# Fitting a minibinder to the helical face of a DUF2203 protein

The site on the DUF2203 domain-containing protein from Paenibacillus posed a problem of mixed chemistry. Its helices displayed phenylalanine, leucine and methionine side chains among lysines, arginines and glutamates. A binder had to cover the oily groups while leaving the charged ones either a partner or access to water.

Target sequence: MEKKWFTLEEANAILPIIRQEINQLQSIKREFEKSFMRLRQVKEHTGKIREGQPDLYFTLESELEFMQIEARTLVQSIHMKGAQLKDLDMGLVDFPSLRDGEEVLLCWRLGEEKIAHWHGLNDGYLGRKLIEENGWPE

Starting minibinder, 68 residues: RSYFRRRGSSRSPEELRELARLLIRAMIKFFREGPDEDDEEDEEEIEMFVDRFMDLIIYEAAAEAEAR

The two are predicted to dock like this:
């Protein structure tokens, strides 16, 4: 597989799409949690348990299977674009790039308007540095 | 037991996908047949499971995408 090296401009250009996909992934995670919590409530609320309780569990399994397929598709889409999802809850995404010929990662977190940080391959989010005002070497 | 004790990316995407399906079924069975606990403890267990499950999905899907 050919590895993509993002310029700052290229990474910022796909950010709206990346943001949308991460929002969808976080929504799917919340739906997973709600589905299991609903199952717990239905078990405890015997007077409202519908006829054909095996159908309830089969329906839940099918719904969860569809959701995990959706989640996998979204993660694949992010990575096929060359970006790397690093933490779903934070919405942390890295974009492989070159800085003066060295491999680095442009770093973006959900909630940030633009990519403004970078870090080395081993530095992670906590070691990220601000991109200088004159831009990114292209 | 740790279902994820084995390490590395030697597992195929198909094997990881089947593991995800088995985990869904296991969790449904766990909550269907498990003891009644207060809602706060169940919520924490659900959140922990979903966190780990999403990590598995993300790991598997990322590995599959990069293999293409």
């Amino acid at each position: 597989m050919e590895k993509k090296w993002f310029t700052l401009e290229e990474a910022n250009a796909i950010l709206p799409i990346i943001r949308q996909e991460i929002n969808q992934l976080q929504s799917i995670k919340r739906e997973f949690e709600k589905s299991f919590m609903r199952l717990r409530q239905v078990k405890e609320h015997t007077g409202k348990i519908r006829e054909g309780q095996p159908d309830l569990y089969f329906t839940l399994e099918s719904e969860l299977e569809f959701m995990q397929i959706e989640a996998r598709t979204l993660v694949q889409s992010i990575h096929m674009k060359g970006a790397q999802l690093k933490d779903l809850d934070m919405g942390l995404v890295d974009f492989p790039s070159l800085r003066d010929g060295e491999e680095v990662l442009l770093c973006w977190r959900l909630g940030e308007e633009k990519i403004a940080h970078w870090h080395g391959l081993n530095d992670g989010y906590l070691g990220r540095k601000l991109i200088e005002e004159n831009g990114w070497p292209e | 037991r740790s279902y994820f004790r084995r390490r590395g990316s030697s597992r195929s995407p198909e094997e990881l996908r089947e593991l995800a399906r088995l985990l869904i079924r296991a969790m449904i069975k766990f909550f269907r047949e498990g003891p009644d606990e207060d809602d706060e403890e169940d919520e924490e267990e659900i959140e922990m499971f979903v966190d780990r499950f999403m990590d598995l999905i993300i790991y598997e899907a990322a590995a599959e995408a990069e293999a293409r």

Every structure and outcome described here came from computation, and none was measured in an experiment.

The binder laid two helices on this face. The first rested I24 and I28 against the target stretch from Y57 to Q68, while the second ran from target R40, past F36 and F32, to H79 and M80. Each mutant was made from the best design so far, called the template, and compared with it.

## Along the second helix

The first mutant combined A20V and D42F. In the binder's first helix, A20 only grazed target Q68, while D42, early in the second, formed a salt bridge with target R40. The prediction put this mutant level with the template, which was kept. V20 rested on Q68 and F42 on target M37 and R40, but the salt bridge was gone, as was another between binder R21 and target E65. The added packing may have just offset the lost charge pairs.

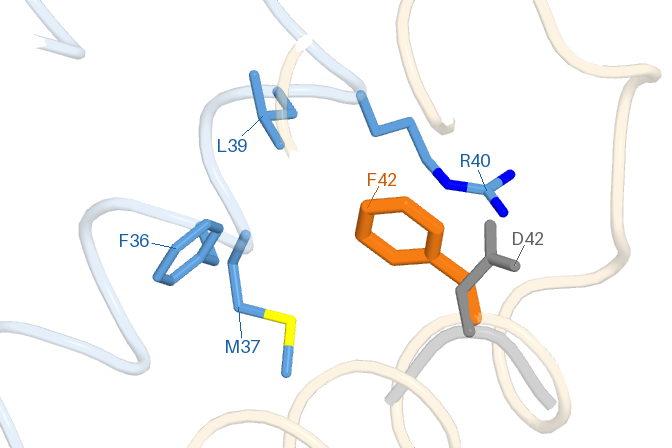
D42F is shown beside target F36, M37 and R40, with the old side chain in gray, the new one in orange and target residues in blue. These views use one predicted model apiece and draw its polar contacts as dashes; a bond that most other predictions lack is treated as absent in the text.

Next came I46R and R68V. Binder I46 sat against target E33, F36 and M37, and the terminal R68 brushed target M1 and M80. This mutant was expected to be a much weaker binder and was dropped. V68 packed against M1 and made a backbone hydrogen bond with it, but R46 found no lasting partner. Replacing an isoleucine with a charged side chain at a largely nonpolar patch was the likelier cause, although neither substitution was tried alone.

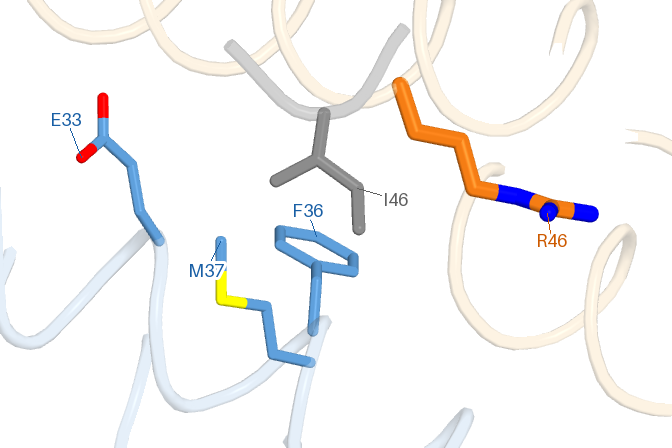
I46R is shown with target E33, F36 and M37.

D42F was then paired with A61V. The aspartate again gave up its bridge to target R40, while A61, far along the same helix, had touched target R72 and V75. The pair came out ahead in the prediction and became the template. F42 lay against target F36, M37 and R40, and V61 reached V75, Q76 and H79. Valine's extra methyl groups plausibly filled space that alanine left open. The earlier tie involving D42F pointed toward A61V, but A20V had also been present then, so the credit remained uncertain.

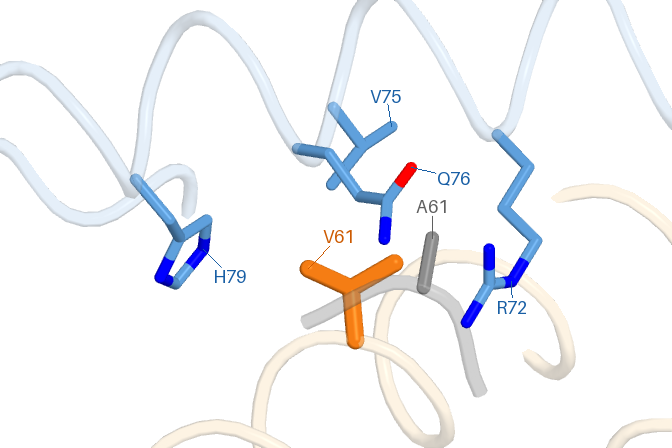
A61V is shown among target R72, V75, Q76 and H79.

The following mutant carried R7Y and I58W. Binder R7, in the opening loop, had only a glancing contact with target N122, and I58 of the second helix leaned on target L85. The substitutions were predicted to be very harmful and were discarded. The binder could no longer be placed reliably on the target, so there were no new contacts to interpret. One possibility was that tryptophan was too bulky for the space beside L85, though an effect of R7Y could not be excluded.

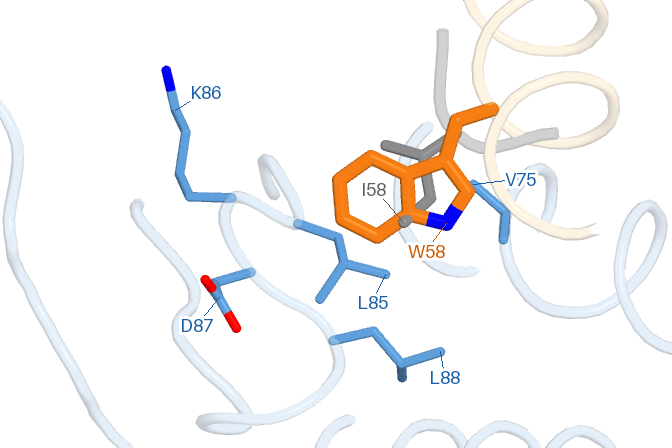
I58W is shown near target V75, L85 and L88.

## The connecting loop and the flanks of the site

E37M and A65F altered opposite ends of the interface. Binder E37, in the loop between the helices, had a backbone hydrogen bond with target R40, and A65 had no consistent contact in this template. Together the substitutions were predicted to stabilize the complex, and both were carried forward. The new methionine kept the hydrogen bond, while F65 covered target H79 and M80. An aromatic ring suits both histidine and methionine as neighbors, making that packing a plausible explanation, though removing the loop's negative charge might also have contributed.

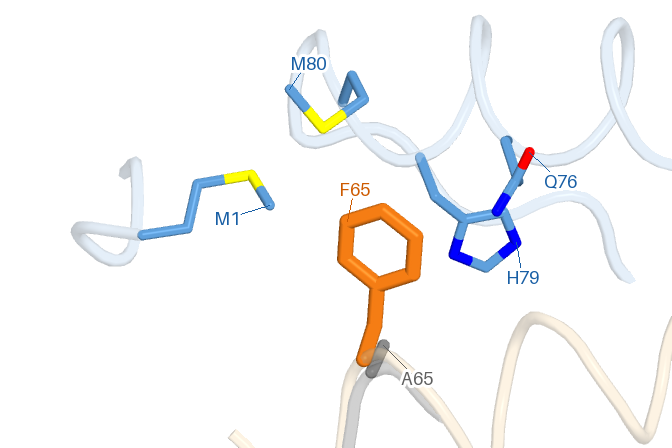
A65F is shown with target M1, Q76, H79 and M80.

Two acidic positions of the second helix changed in E43R and D51E. E43 touched target M37, and D51 paired with target K29 while lying near the like charges of target E33 and D89. The prediction showed no clear difference, so the template stayed. R43 still touched M37, whereas E51 lost the salt bridge and remained near D89. That bridge seemed dispensable here, unless other changes compensated for it.

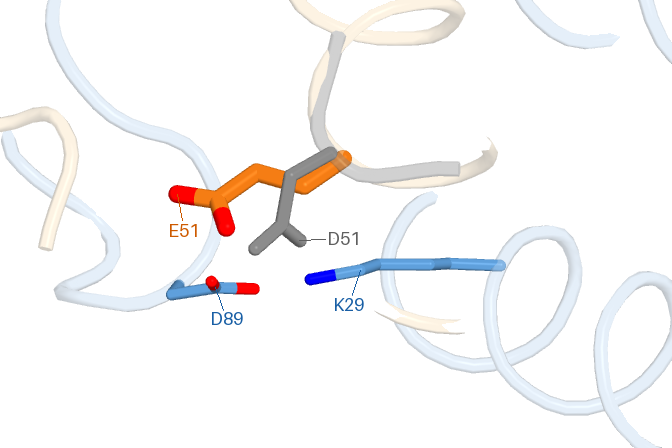
D51E is shown alongside target K29 and D89.

F4M and D38Q both fell in binder loops. F4 had no regular partner on the target, and D38 merely skimmed target R40. The pair was predicted to be harmless but offered no gain and was not kept. M4 and Q38 were as loosely engaged as their predecessors, which probably explained why their chemistry mattered little.

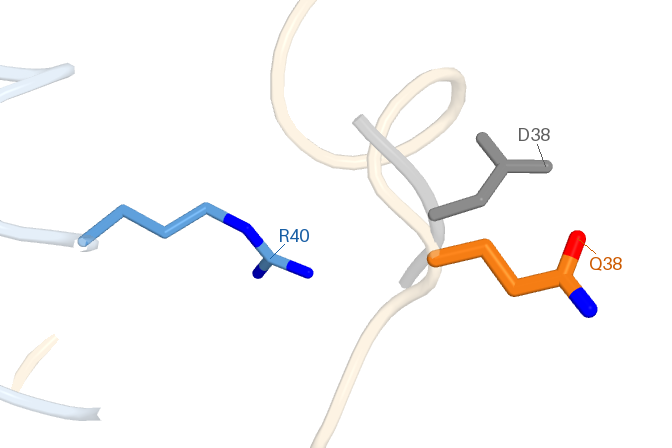
D38Q is shown next to target R40.

## The middle of the interface

V50T was tried alone. Binder V50 sat midway along the second helix, against target K29, F32 and E33. The mutant was expected to be a stronger binder and became the template. T50 touched the same residues, while binder I24 gained contact with target F32 and binder I46 with target M37. The contacts at position 50 did not explain the gain. Threonine has nearly the shape of valine with a hydroxyl in place of one methyl, so it may have preserved the fit against F32 while better suiting the charged K29 and E33.

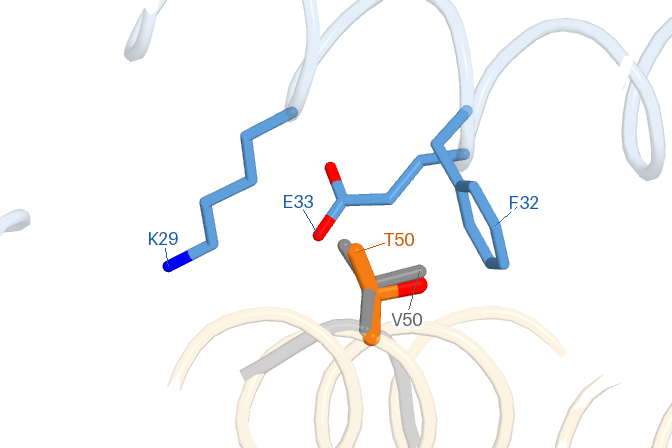
V50T is shown against target K29, F32 and E33.

R17T and A20N changed the first helix. Binder R17 had a backbone hydrogen bond with target Q68 and lay along target R72 despite their shared charge, while A20 scarcely reached Q68. This mutant came out behind in the prediction and was set aside. N20 packed against Q68, but T17 lost hold of the target, and binder E60 stopped packing against R72. Arginine's long reach may have been worth more than the repulsion cost, although asparagine at position 20 could have shared the blame.

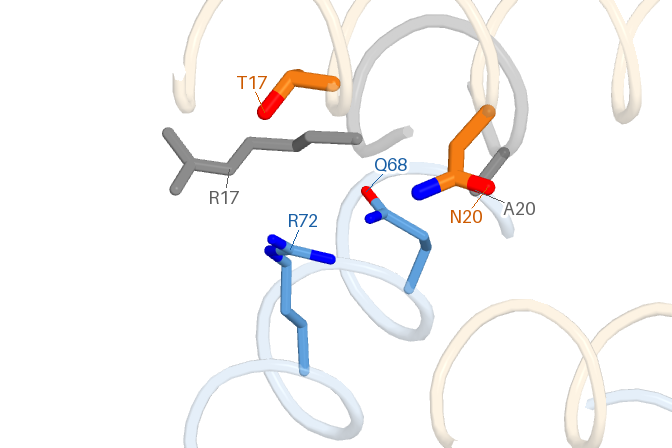
R17T and A20N are shown near target Q68 and R72, with the old binder laid onto the new pose.

In the second helix, D39E was combined with M54F. D39 formed a salt bridge with target R40 close to target E44, and M54 lay against target K29 and L88. The predicted result was a tie, leaving the template unchanged. E39 hardly met R40, while F54 spread across target I28, K29, F32, A71 and L88. Meanwhile binder I24 lost contact with target F32, and binder I28 with target F36. The ring appeared to gain packing for one helix at the expense of the other.

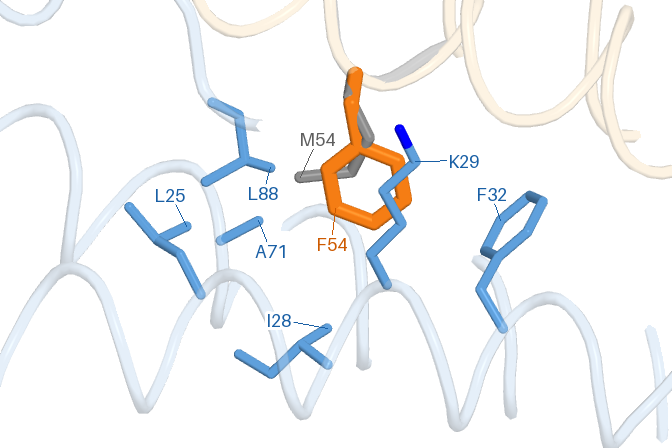
M54F is shown among target I28, K29, F32, A71 and L88.

## Where both helices meet the target

Another mutant shortened two binder side chains through I28V and E47A. I28 nestled among target F36, Y57, L60, E61 and L64, whereas E47 only brushed target E33. The changes were predicted to be neutral and were not adopted. V28 retained Y57, L60 and E61 but fell short of F36 and L64, and A47 remained marginal. The smaller branched side chain apparently covered enough of this patch.

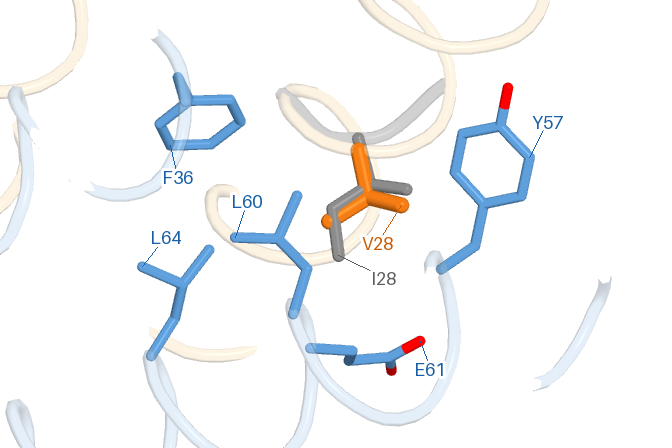
Binder I28V is shown with target F36, Y57, L60, E61 and L64.

K29R was then combined with M54F. Binder K29 had no persistent target contact, and M54 touched the target's own K29 along with L88. Predicted binding was about the same as for the template, which was retained. R29 stayed unengaged, and F54 made the same broad contacts as before, again with the first helix losing contacts to target F32 and F36. Seeing this exchange with a different companion suggested that the phenylalanine caused it.

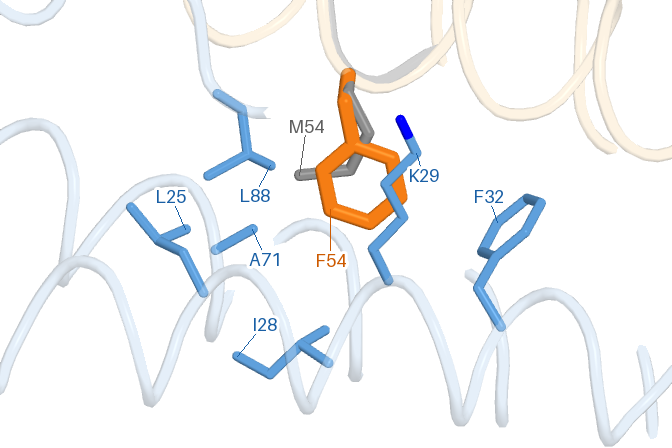
M54F is shown with target L25, I28, K29, F32, A71 and L88.

On its own, I28V removed a single carbon from the binder isoleucine that spanned target F36, Y57, L60, E61 and L64. It came out neither ahead nor behind in the prediction, and isoleucine stayed. V28 again let go of F36 and L64, while binder I24 reached target E61 and binder R25 formed a salt bridge with target E65. These adjustments may have made up the difference. The result also made it unlikely that E47A had masked a sizable effect.

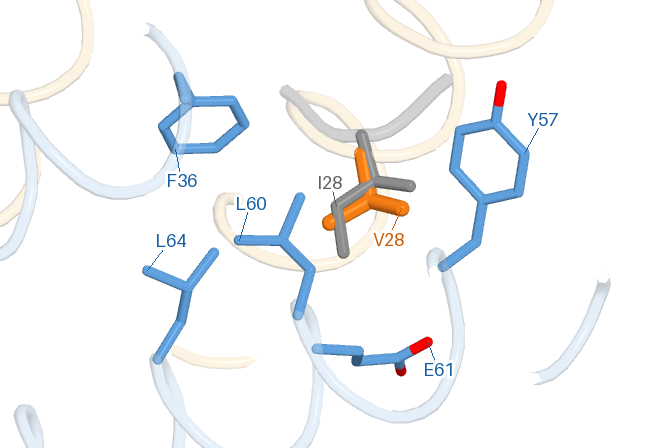
Binder I28V is shown facing target Y57, L60 and E61, with F36 and L64 also drawn.

M54F was likewise tested singly, replacing the methionine that rested on target K29 and L88. It was predicted neither to stabilize nor to destabilize the complex and was not carried forward. The ring added target I28, F32 and A71 to its neighbors, while binder I24 and I28 again parted from target F32 and F36, respectively. This tied the exchange to M54F and illustrated how a better-packed residue could leave the whole interface no better off.

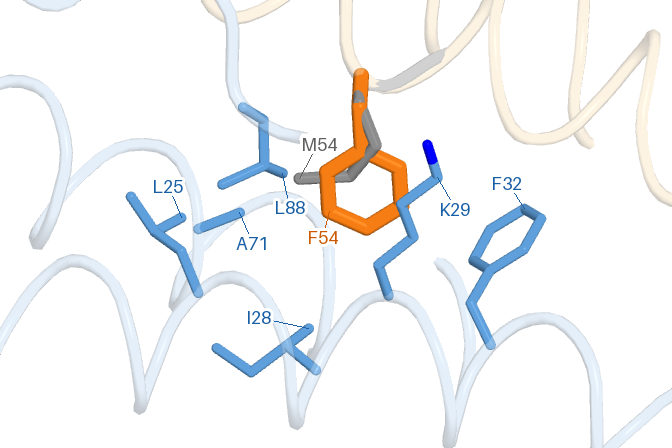
The single substitution M54F is shown beside target I28, K29, F32, A71 and L88.

## The helix tips

S2N and R32Y changed the opening loop and the end of the first helix. Binder S2 had no settled contact, and R32 leaned on target Y57. The mutant was expected to bind about as well as the template and did not replace it. N2 remained free, while Y32 touched target L39, K43, I49, L56 and Y57 and made a backbone hydrogen bond with K43. Its binder neighbor F31, however, lost target L39, R40 and Y57. The tyrosine seemed partly to take over surface that was already covered.

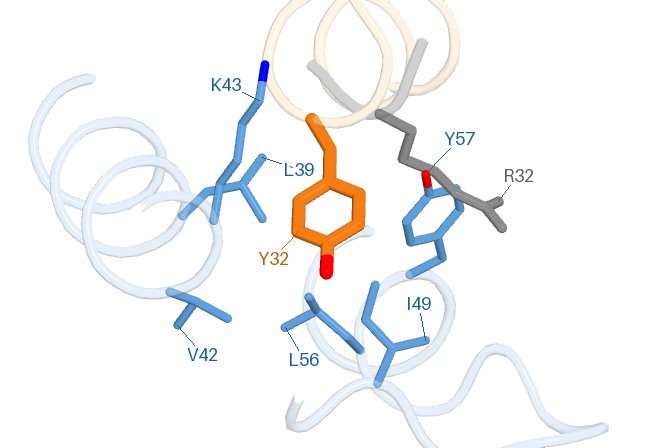
R32Y is shown among target L39, K43, I49, L56 and Y57.

E66A removed a charge near the end of the second helix, where the glutamate had no stable contact with the target. It was predicted to make little difference, so E66 was kept. A66 was equally detached, and although binder F65 gained contact with target Q76, position 66 probably lay too far from the target to matter.

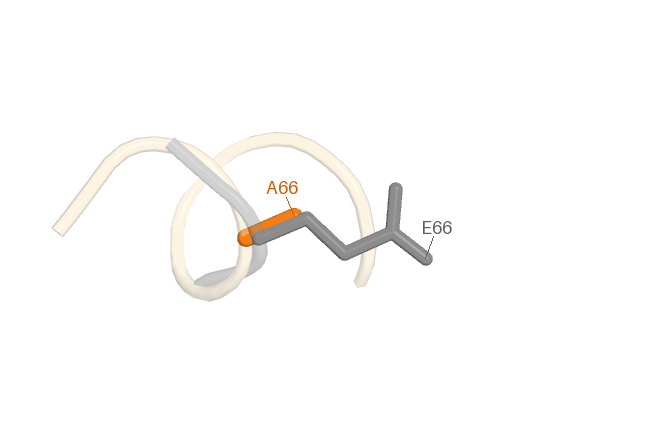
E66A is shown with no target residue close enough to be drawn.

## The whole interface

The best design carried E37M, D42F, V50T, A61V and A65F, and it came out far ahead of the starting binder in the prediction, with a confidently modelled interface.

Final sequence: RSYFRRRGSSRSPEELRELARLLIRAMIKFFREGPDMDDEEFEEEIEMFTDRFMDLIIYEVAAEFEAR

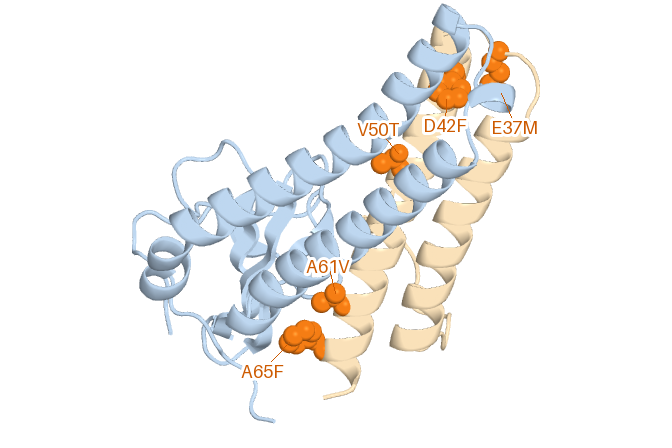
The final complex is shown with the target in pale blue, the binder in pale orange and the side chains that differ from the start as orange spheres.

The predictions favored a binder whose second helix presented a mostly nonpolar stripe. At one end, F42 and I46 covered target F36 and M37. At the other, a compact V61 and an aromatic F65 covered the stretch from target V75 to M80. The new residues in this stripe each arrived with a second substitution, so their individual worth stayed uncertain. The only gain traced to a single substitution was the small, polar threonine at position 50, where target F32 met K29 and E33. On the first helix, the favored design kept a long arginine at position 17 beside target Q68 and R72, and either isoleucine or valine served at position 28 against target Y57 and L60.

The predictions disfavored mutants that put arginine at binder position 46, tryptophan at 58 or threonine at 17, each tested with a companion change. They were largely indifferent to substitutions at positions 2, 4, 29, 38 and 66, which had little or no hold on the target. Aromatic rings at 32 and 54 brought no net benefit as other binder residues lost contact, so added bulk looked most promising where it reached uncovered target surface without loosening the packing already in place.